# A helical minibinder against an Enterococcus DUF3850 protein

The target is a DUF3850 domain-containing protein from Enterococcus.

Target sequence: MESIFDEDTRKCDDCGCTQNNACVGGCYWITDNLCSSCLENKADHDLKIGPVYFEAVIQGLKNFEIRRNDRNFKVEDIVNLRELEKGMYTGRILTVEIIYITDFEQKEDYVVFGFAAILPNMN

Starting binder sequence: QLDLDLSDDEYFAIMRLLKAQIDALRLQGGKSAAEIAAINRLMTMISYAHQQRQAERRREARRRHHQ

This is the structural model for those sequences.
Amino acid sequence: MESIFDEDTRKCDDCGCTQNNACVGGCYWITDNLCSSCLENKADHDLKIGPVYFEAVIQGLKNFEIRRNDRNFKVEDIVNLRELEKGMYTGRILTVEIIYITDFEQKEDYVVFGFAAILPNMN
Amino acid sequence: QLDLDLSDDEYFAIMRLLKAQIDALRLQGGKSAAEIAAINRLMTMISYAHQQRQAERRREARRRHHQ
Repeated sequence: MESIFDEDTRKCDDCGCTQNNACVGGCYWITDNLCSSCLENKADHDLKIGPVYFEAVIQGLKNFEIRRNDRNFKVEDIVNLRELEKGMYTGRILTVEIIYITDFEQKEDYVVFGFAAILPNMN
Repeated sequence: QLDLDLSDDEYFAIMRLLKAQIDALRLQGGKSAAEIAAINRLMTMISYAHQQRQAERRREARRRHHQ
């Protein structure tokens, strides 16, 4: 009786993971067809971020980065912010989308980009 | 540190509602910037908390699946 409403039929189009058979290390659904592990693997950039700044980001206090634009950052690029402490990745990561970018008043080759949480499928 | 226990459906629902409210506030114009900023902050906190909780939960489910 309740199996219809309890059944989660989501399957990742890229890796084939399902609700009960997630990716190694775990994952969550970005959309009904895309898991977080595959989004991470398809991200445009991987950036290291220190613990103090990572904490500010996950608290919603910091939503920008100042970086040398040696990677051609663009609006709509997907970025993995990977926490690095004392030369070691801690395992904390936040995947975000660039929503704004400018080089106004920056050192040569530097940009400021703003980012936001990846939104689930809105349609 | 926010610790939320949302299903994926609940997470999608709340994120859609928050985004819709931001869109509505932007159509009103004028004096909505502080409220939009507060909602954006909330979306970031909820997103990260959900990410951590569900990744952990699904890691455990996979472990049991392969026993």

All structures and changes in binding described here are computed, and none has been confirmed by experiment.

## The second helix and the target's loops

Round 1 tests p.Arg58Met on the starting design, the initial reference, and the predicted result is a loss of affinity. Arg58, in the binder's second helix, hydrogen-bonds to the backbone of target Thr18 and Cys27 and lies against Gln19, Ala22, Cys27 and Trp29. Methionine is long and flexible but lacks the guanidinium group that donates hydrogen bonds, which may explain the loss. The variant cannot be placed reliably on the target, so its own contacts are unknown.

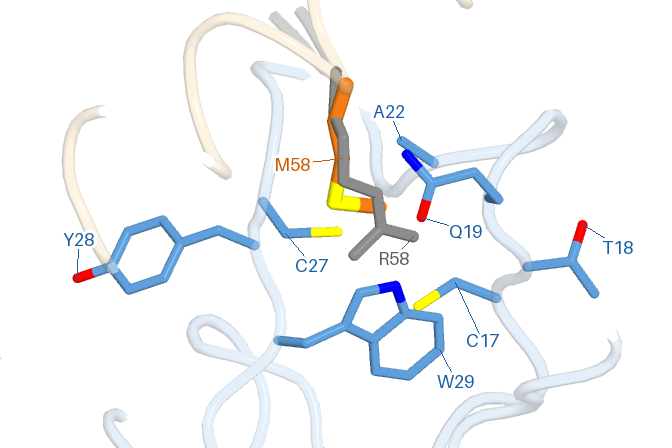
The site of p.Arg58Met near target Thr18, Gln19, Ala22, Cys27 and Trp29, with the old side chain in gray, the new one in orange and target residues in blue. Only one of the repeated predictions is pictured each time, with dashes for its possible hydrogen bonds; the discussion ignores those that don't recur across predictions.

In round 2, the binder bearing p.Met45Gln is predicted to engage the target about as tightly as the reference does. Met45, in the same helix, rests on target Gln59. Glutamine keeps that contact and adds a hydrogen bond to the residue's backbone, while binder Arg41 loses its own bond to that backbone. The exchange seems to cancel out, and Met45 stays.

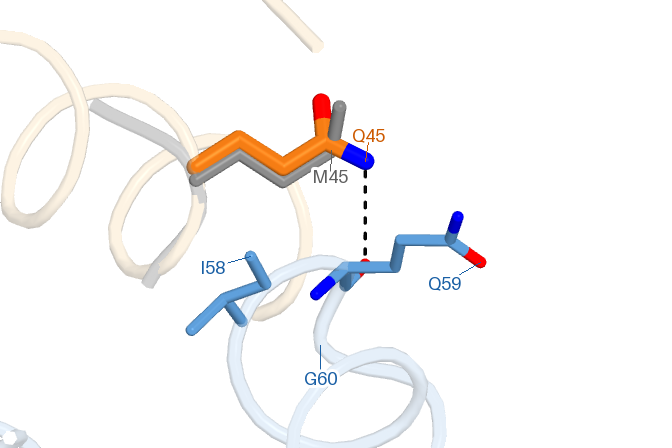
The mutation p.Met45Gln beside target Ile58, Gln59 and Gly60.

## The first helix and the target's tail

Round 3 brings p.Phe12Arg, and the forecast is better binding. Phe12, in the binder's first helix, lies against target Trp29, Ile30, Thr31 and Pro120. Arginine instead touches target Met122 and sits near the like-charged Arg10. Binder Asp8 takes over from Asp9 in the salt bridge to that arginine, binder Met15 moves from target Pro120 to Met122, and binder Gln54 meets target Tyr28. The new side chain's contacts hardly account for a gain, which may come from the wider rearrangement. This variant becomes the reference.

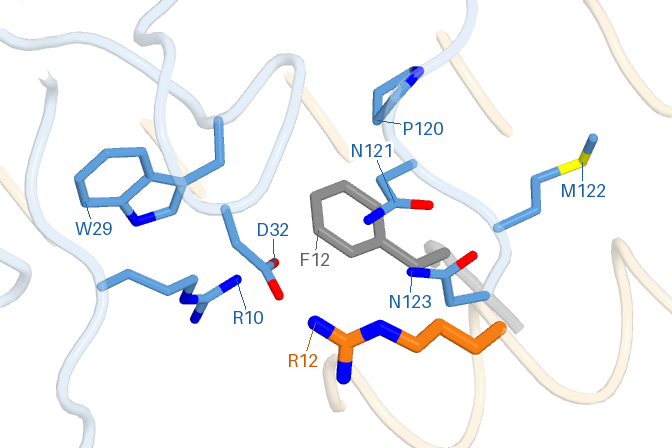
The mutation p.Phe12Arg with target Arg10, Trp29, Asp32, Pro120 and Met122.

## Around target Gly25 to Trp29

In round 4, p.Gln54Arg is likely to make a far poorer binder than the reference. Gln54, in the second helix, lies on target Tyr28 and Trp29 and hydrogen-bonds to the Trp29 backbone. Arginine bonds instead to the target's Gly26 backbone, Ser36 and Ser37, and forms a salt bridge with Glu40. The whole binder shifts, and its Asp8 loses the salt bridge to target Arg10. The new polar contacts apparently cannot repay the loss of the original fit, so Gln54 is kept.

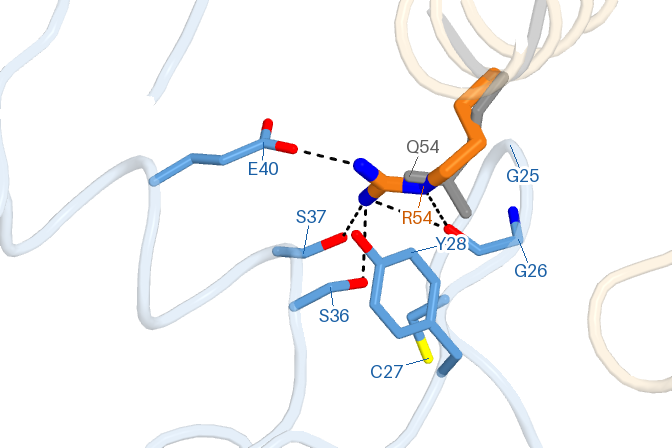
The mutation p.Gln54Arg near target Gly26, Tyr28, Ser36, Ser37 and Glu40, with the old binder laid onto the new pose.

Round 5 builds p.Arg59Gln from the reference, and the variant is computed to bind neither more nor less strongly. Binder Arg59, in the second helix, touches target Gly25 and Gly26 and hydrogen-bonds to the Gly25 backbone. Glutamine keeps the packing without the bond, suggesting that neither the bond nor the positive charge contributes much. The reference is unchanged.

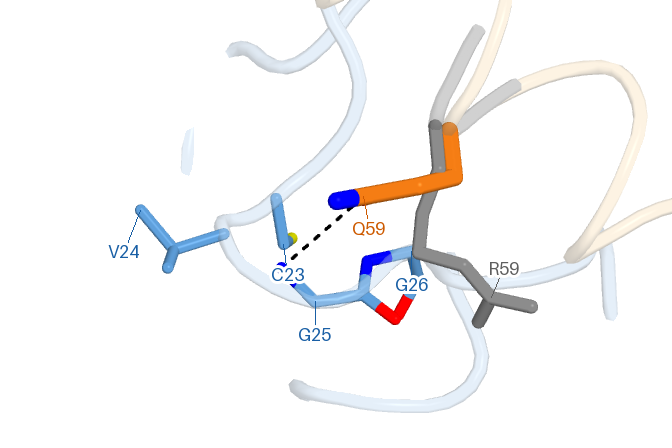
The mutation p.Arg59Gln beside target Val24, Gly25 and Gly26.

In round 6, p.Gln51Glu weakens predicted binding. Both the old and the new side chain, midway along the second helix, lie against target Tyr28 and hydrogen-bond to it. Elsewhere, binder Met15 loses touch with target Met122, and binder Gln54 with target Trp29. The local contacts do not explain the loss, although placing a charge where a neutral amide sat may carry a desolvation cost. Gln51 remains.

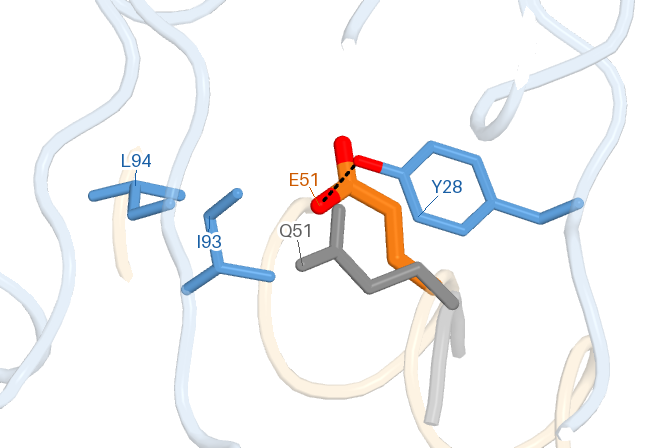
The mutation p.Gln51Glu with target Tyr28, Ile93 and Leu94.

Round 7 tests p.Ala55Arg, and the predicted result is a gain in affinity. Ala55, a helical turn beyond binder Gln51, touches only target Cys27. Arginine extends along target Gly26 and Tyr28, hydrogen-bonds to the Gly26 backbone and forms a salt bridge with Glu40. Binder Gln54 and Arg59 give up some packing, but a long, basic side chain appears to reach surface that alanine leaves unused. The mutation is carried into the reference.

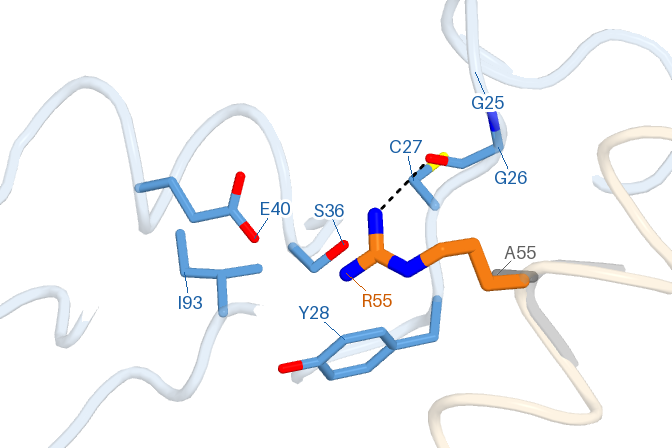
The mutation p.Ala55Arg among target Gly26, Cys27, Tyr28 and Glu40.

## The patch at target Ile58

In round 8, the binder bearing p.Thr44Val is predicted to hold the target more tightly than the reference does. Threonine and valine both sit against target Ile58 and Gly60 from this position in the second helix, and the only other change is that binder Arg16 loses a hydrogen bond to the target's Met122 backbone. Valine has nearly the shape of threonine, with a methyl in place of the hydroxyl, so it probably suits this nonpolar patch better. Val44 joins Arg12 and Arg55 in the reference.

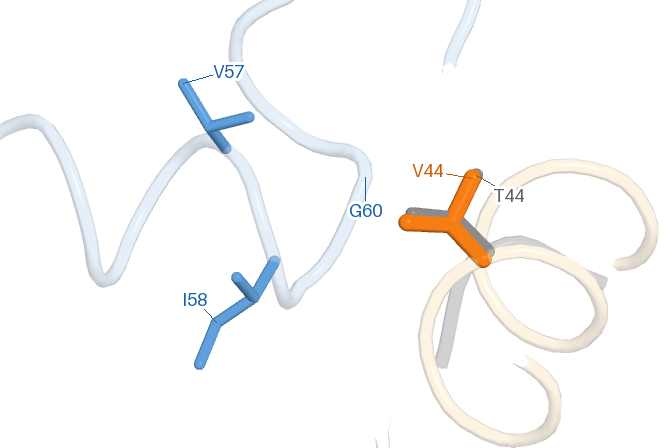
The mutation p.Thr44Val against target Val57, Ile58 and Gly60.

## Target Tyr28 and the neighboring glycines

Round 9 brings p.Gln51Trp, and the forecast is much worse binding. In the current reference, binder Gln51 lies against target Tyr28 and Pro120 and hydrogen-bonds to Tyr28. Tryptophan touches both residues but makes no such bond. Other contacts also go, including the packing of binder Tyr11 on target Pro120 and a salt bridge that binder Arg12 by now makes with target Asp32. The bulky ring may disturb how the binder sits, and it is not adopted.

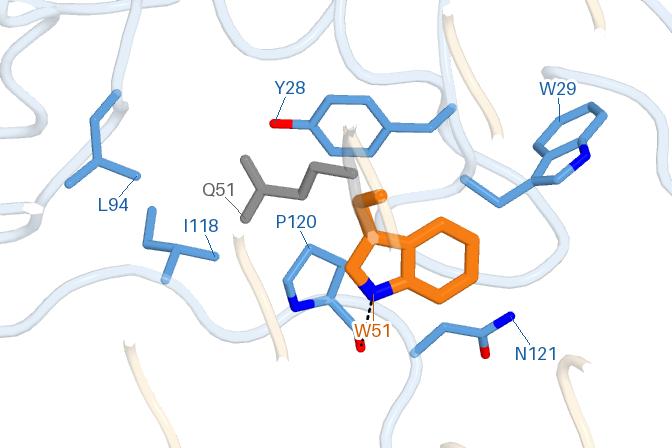
The mutation p.Gln51Trp near target Tyr28, Trp29, Leu94 and Pro120.

In round 10, p.Arg59Glu is likely to leave the binder on par with the reference. Like arginine, glutamate touches target Gly25 and bonds to its backbone, and it adds a bond to the Gly26 backbone. Meanwhile binder Arg62 and His66 lose hydrogen bonds to target Ala22 and Asn21, respectively. With positive, neutral and negative side chains all faring alike, this position seems indifferent to charge. Arg59 stays.

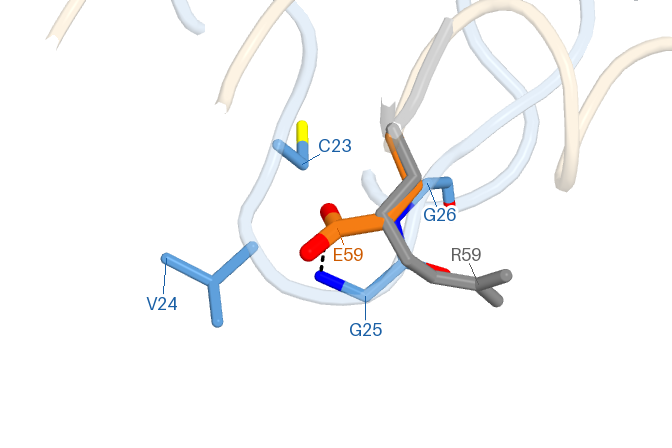
The mutation p.Arg59Glu beside target Val24, Gly25 and Gly26.

Round 11 builds p.Arg55Lys from the reference, and its computed affinity is about the same. Lysine lies along target Gly26, Cys27 and Tyr28 but makes neither arginine's bond to the Gly26 backbone nor its salt bridge with Glu40. Binder Arg62 gains hydrogen bonds to target Asn20 and Asn21, which may compensate. The salt bridge thus looks dispensable when a long, basic side chain still covers the loop. The reference keeps Arg55.

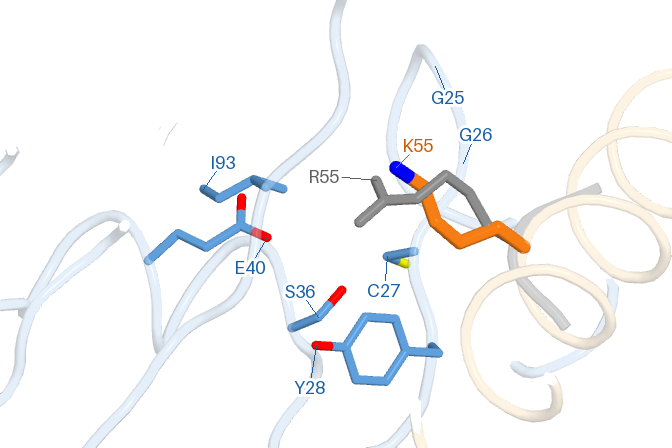
The mutation p.Arg55Lys among target Gly26, Cys27, Tyr28 and Glu40.

In round 12, p.Gln51Pro greatly weakens predicted binding. Proline still touches target Tyr28 and Pro120 but loses the hydrogen bond to Tyr28, and it tends to distort a helix. Farther along, binder Ala61 and His65 lose their packing on target Asn20 and Asn21. Since glutamate kept the Tyr28 bond and also fell short, the position seems to ask for a neutral, polar, helix-friendly residue of moderate size. Gln51 is retained.

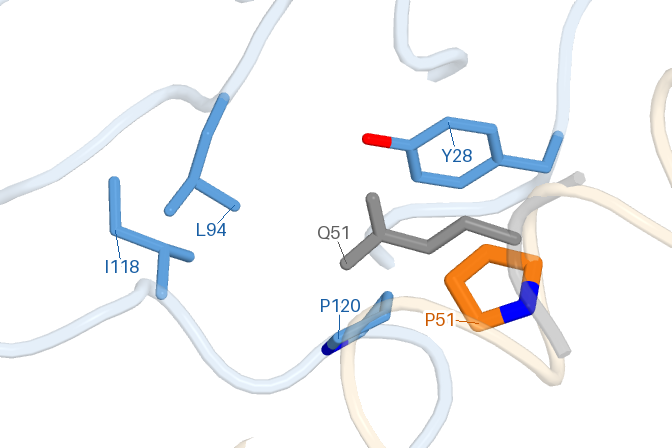
The mutation p.Gln51Pro with target Tyr28, Leu94, Ile118 and Pro120.

## The target helix at Phe54

Round 13 tests p.Tyr48Arg, and the predicted result is a large loss of affinity. Tyr48, in the binder's second helix, rests on target Phe54 and Ile58, a hydrophobic surface well matched to an aromatic ring. The arginine variant yields no trustworthy pose, so its contacts cannot be read. Replacing the ring with a flexible, charged group plausibly removes an anchor, and Tyr48 stays.

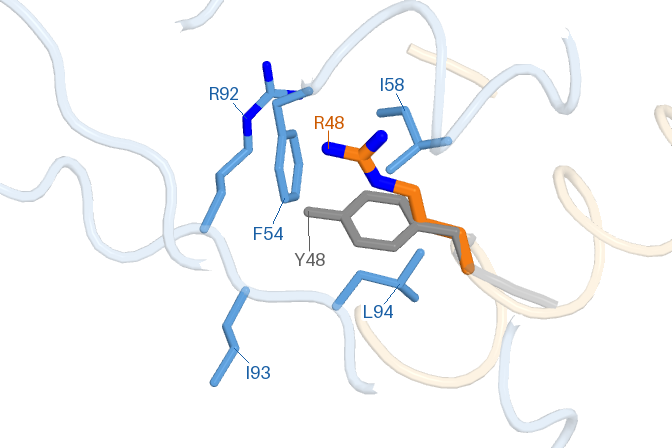
The mutation p.Tyr48Arg near target Phe54, Ile58 and Leu94, with the variant laid onto the earlier design's pose.

## The target loop from Thr18 to Trp29

In round 14, the binder bearing p.Arg58Asp is predicted to grip the target far less tightly than the reference does. Aspartate touches target Ala22 and Gly26 and keeps a bond to the Cys27 backbone, but loses arginine's contacts with Thr18, Gln19 and Trp29. Binder Gln54 also loses its bond to the target's Trp29 backbone. A short, acidic side chain seems unable to span the loop or serve its carbonyl groups, and the mutation is dropped.

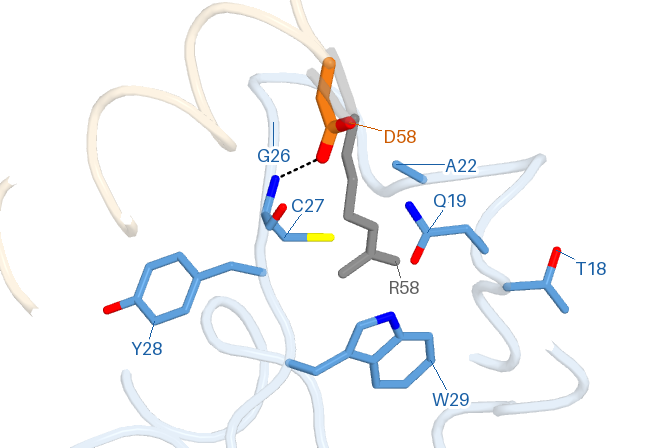
The mutation p.Arg58Asp with target Thr18, Gln19, Ala22, Gly26, Cys27 and Trp29.

Round 15 brings p.Arg62Gln, and the forecast is worse binding. Arg62, toward the end of the second helix, bonds to the backbone of target Ala22 and lies against Cys23 and Val24. Glutamine preserves the bond but packs only on Ala22, and binder His65 loses touch with target Asn21. The shorter side chain probably covers too little of the loop, despite new contacts from binder Lys19 and Met43 to target Met122. Arg62 is kept.

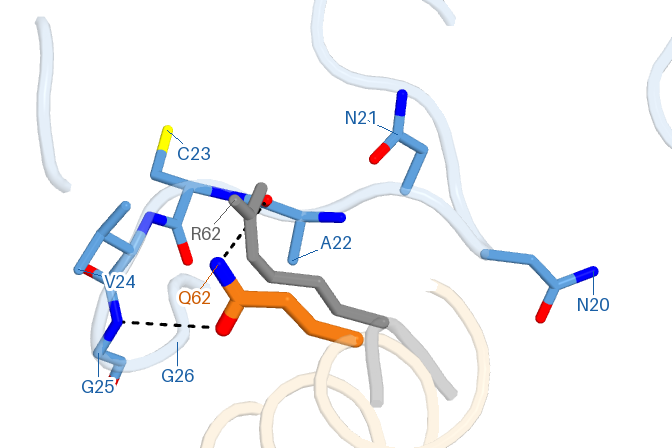
The mutation p.Arg62Gln beside target Asn21, Ala22, Cys23 and Val24.

In round 16, p.Arg55Ala is likely to make a much poorer binder than the reference. Restoring alanine leaves only a contact with target Cys27, in place of those with Gly26, Tyr28 and Glu40. Binder Arg62 gains the same hydrogen bonds as in the lysine variant, yet the outcome is very different. This supports the view that the long, basic side chain itself matters, and Arg55 remains.

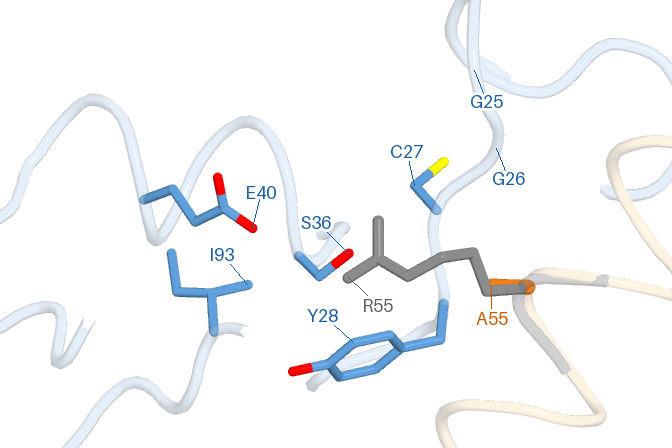
The mutation p.Arg55Ala among target Gly26, Cys27, Tyr28 and Glu40.

## Target Pro120 and the loop around Cys27

Round 17 builds p.Tyr11Arg from the reference, and the variant is computed to be the weaker binder. Tyr11, in the first helix, lies on target Pro120 and hydrogen-bonds to its backbone. Arginine bonds to the backbone of both Pro120 and Asn121 but loses the packing, while binder Arg12 and Arg16 gain contacts with the target's tail. Aromatic rings pair well with proline, and the added polar bonds seem a poor substitute. Tyr11 stays.

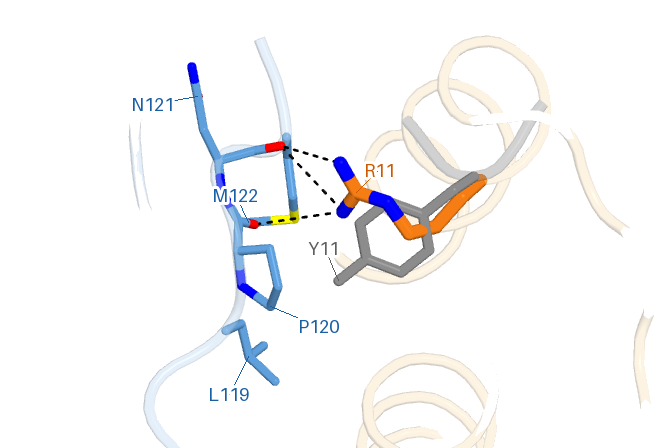
The mutation p.Tyr11Arg near target Leu119, Pro120, Asn121 and Met122.

In round 18, p.Arg58Phe sharply weakens predicted binding. Phenylalanine touches only target Gly26, giving up arginine's bonds to the Thr18 and Cys27 backbone and its broad packing on the loop. Binder Tyr11, Arg12 and Gln54 lose contacts too. Methionine, aspartate and phenylalanine all fall short here, which suggests that the site needs both arginine's reach and its hydrogen-bond donors. The reference is unchanged.

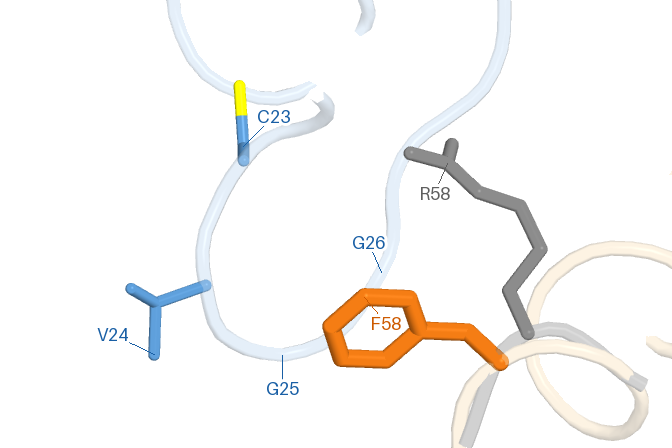
The mutation p.Arg58Phe near target Cys23, Val24, Gly25 and Gly26, with the old binder laid onto the new pose.

## What the target asks of a binder

The best design is the reference set in round 8, carrying p.Phe12Arg, p.Thr44Val and p.Ala55Arg. It is predicted to bind far better than the starting design, and its interface is modelled with confidence.

Final binder sequence: QLDLDLSDDEYRAIMRLLKAQIDALRLQGGKSAAEIAAINRLMVMISYAHQQRQRERRREARRRHHQ

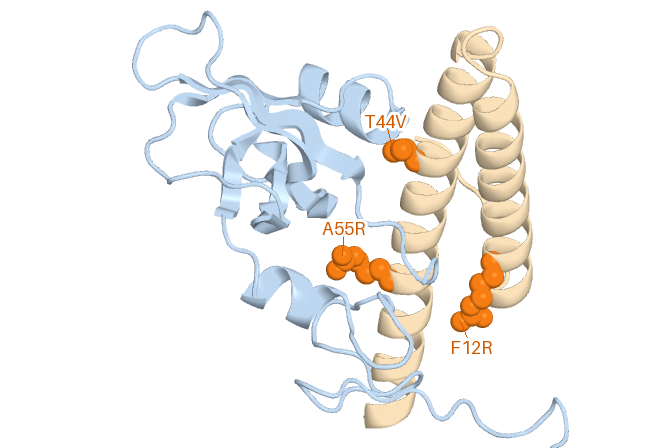
The whole final complex, with the target in pale blue, the binder in pale orange and the side chains that differ from the start as orange spheres.

The predictions favor a second helix that meets the target with two kinds of chemistry. Against the patch formed by target Phe54, Ile58 and Gly60, they favor nonpolar Val44 and aromatic Tyr48. Along the target loop from Thr18 to Trp29, they favor polar side chains: neutral glutamines at binder positions 51 and 54, arginine or lysine at 55, and arginines at 58 and 62. In the first helix, they prefer Tyr11 on target Pro120, and arginine over phenylalanine at position 12, though the reason for the latter is uncertain. Binder positions 45 and 59 tolerate the polar replacements tried.

The predictions argue against shortening the side chains that cover the loop, replacing Arg58, or putting charge, bulk or proline at binder position 51. They also disfavor arginine in place of binder Tyr11, Tyr48 or Gln54. An added hydrogen bond or salt bridge appears to be worth little if it costs existing packing or moves the binder from its pose.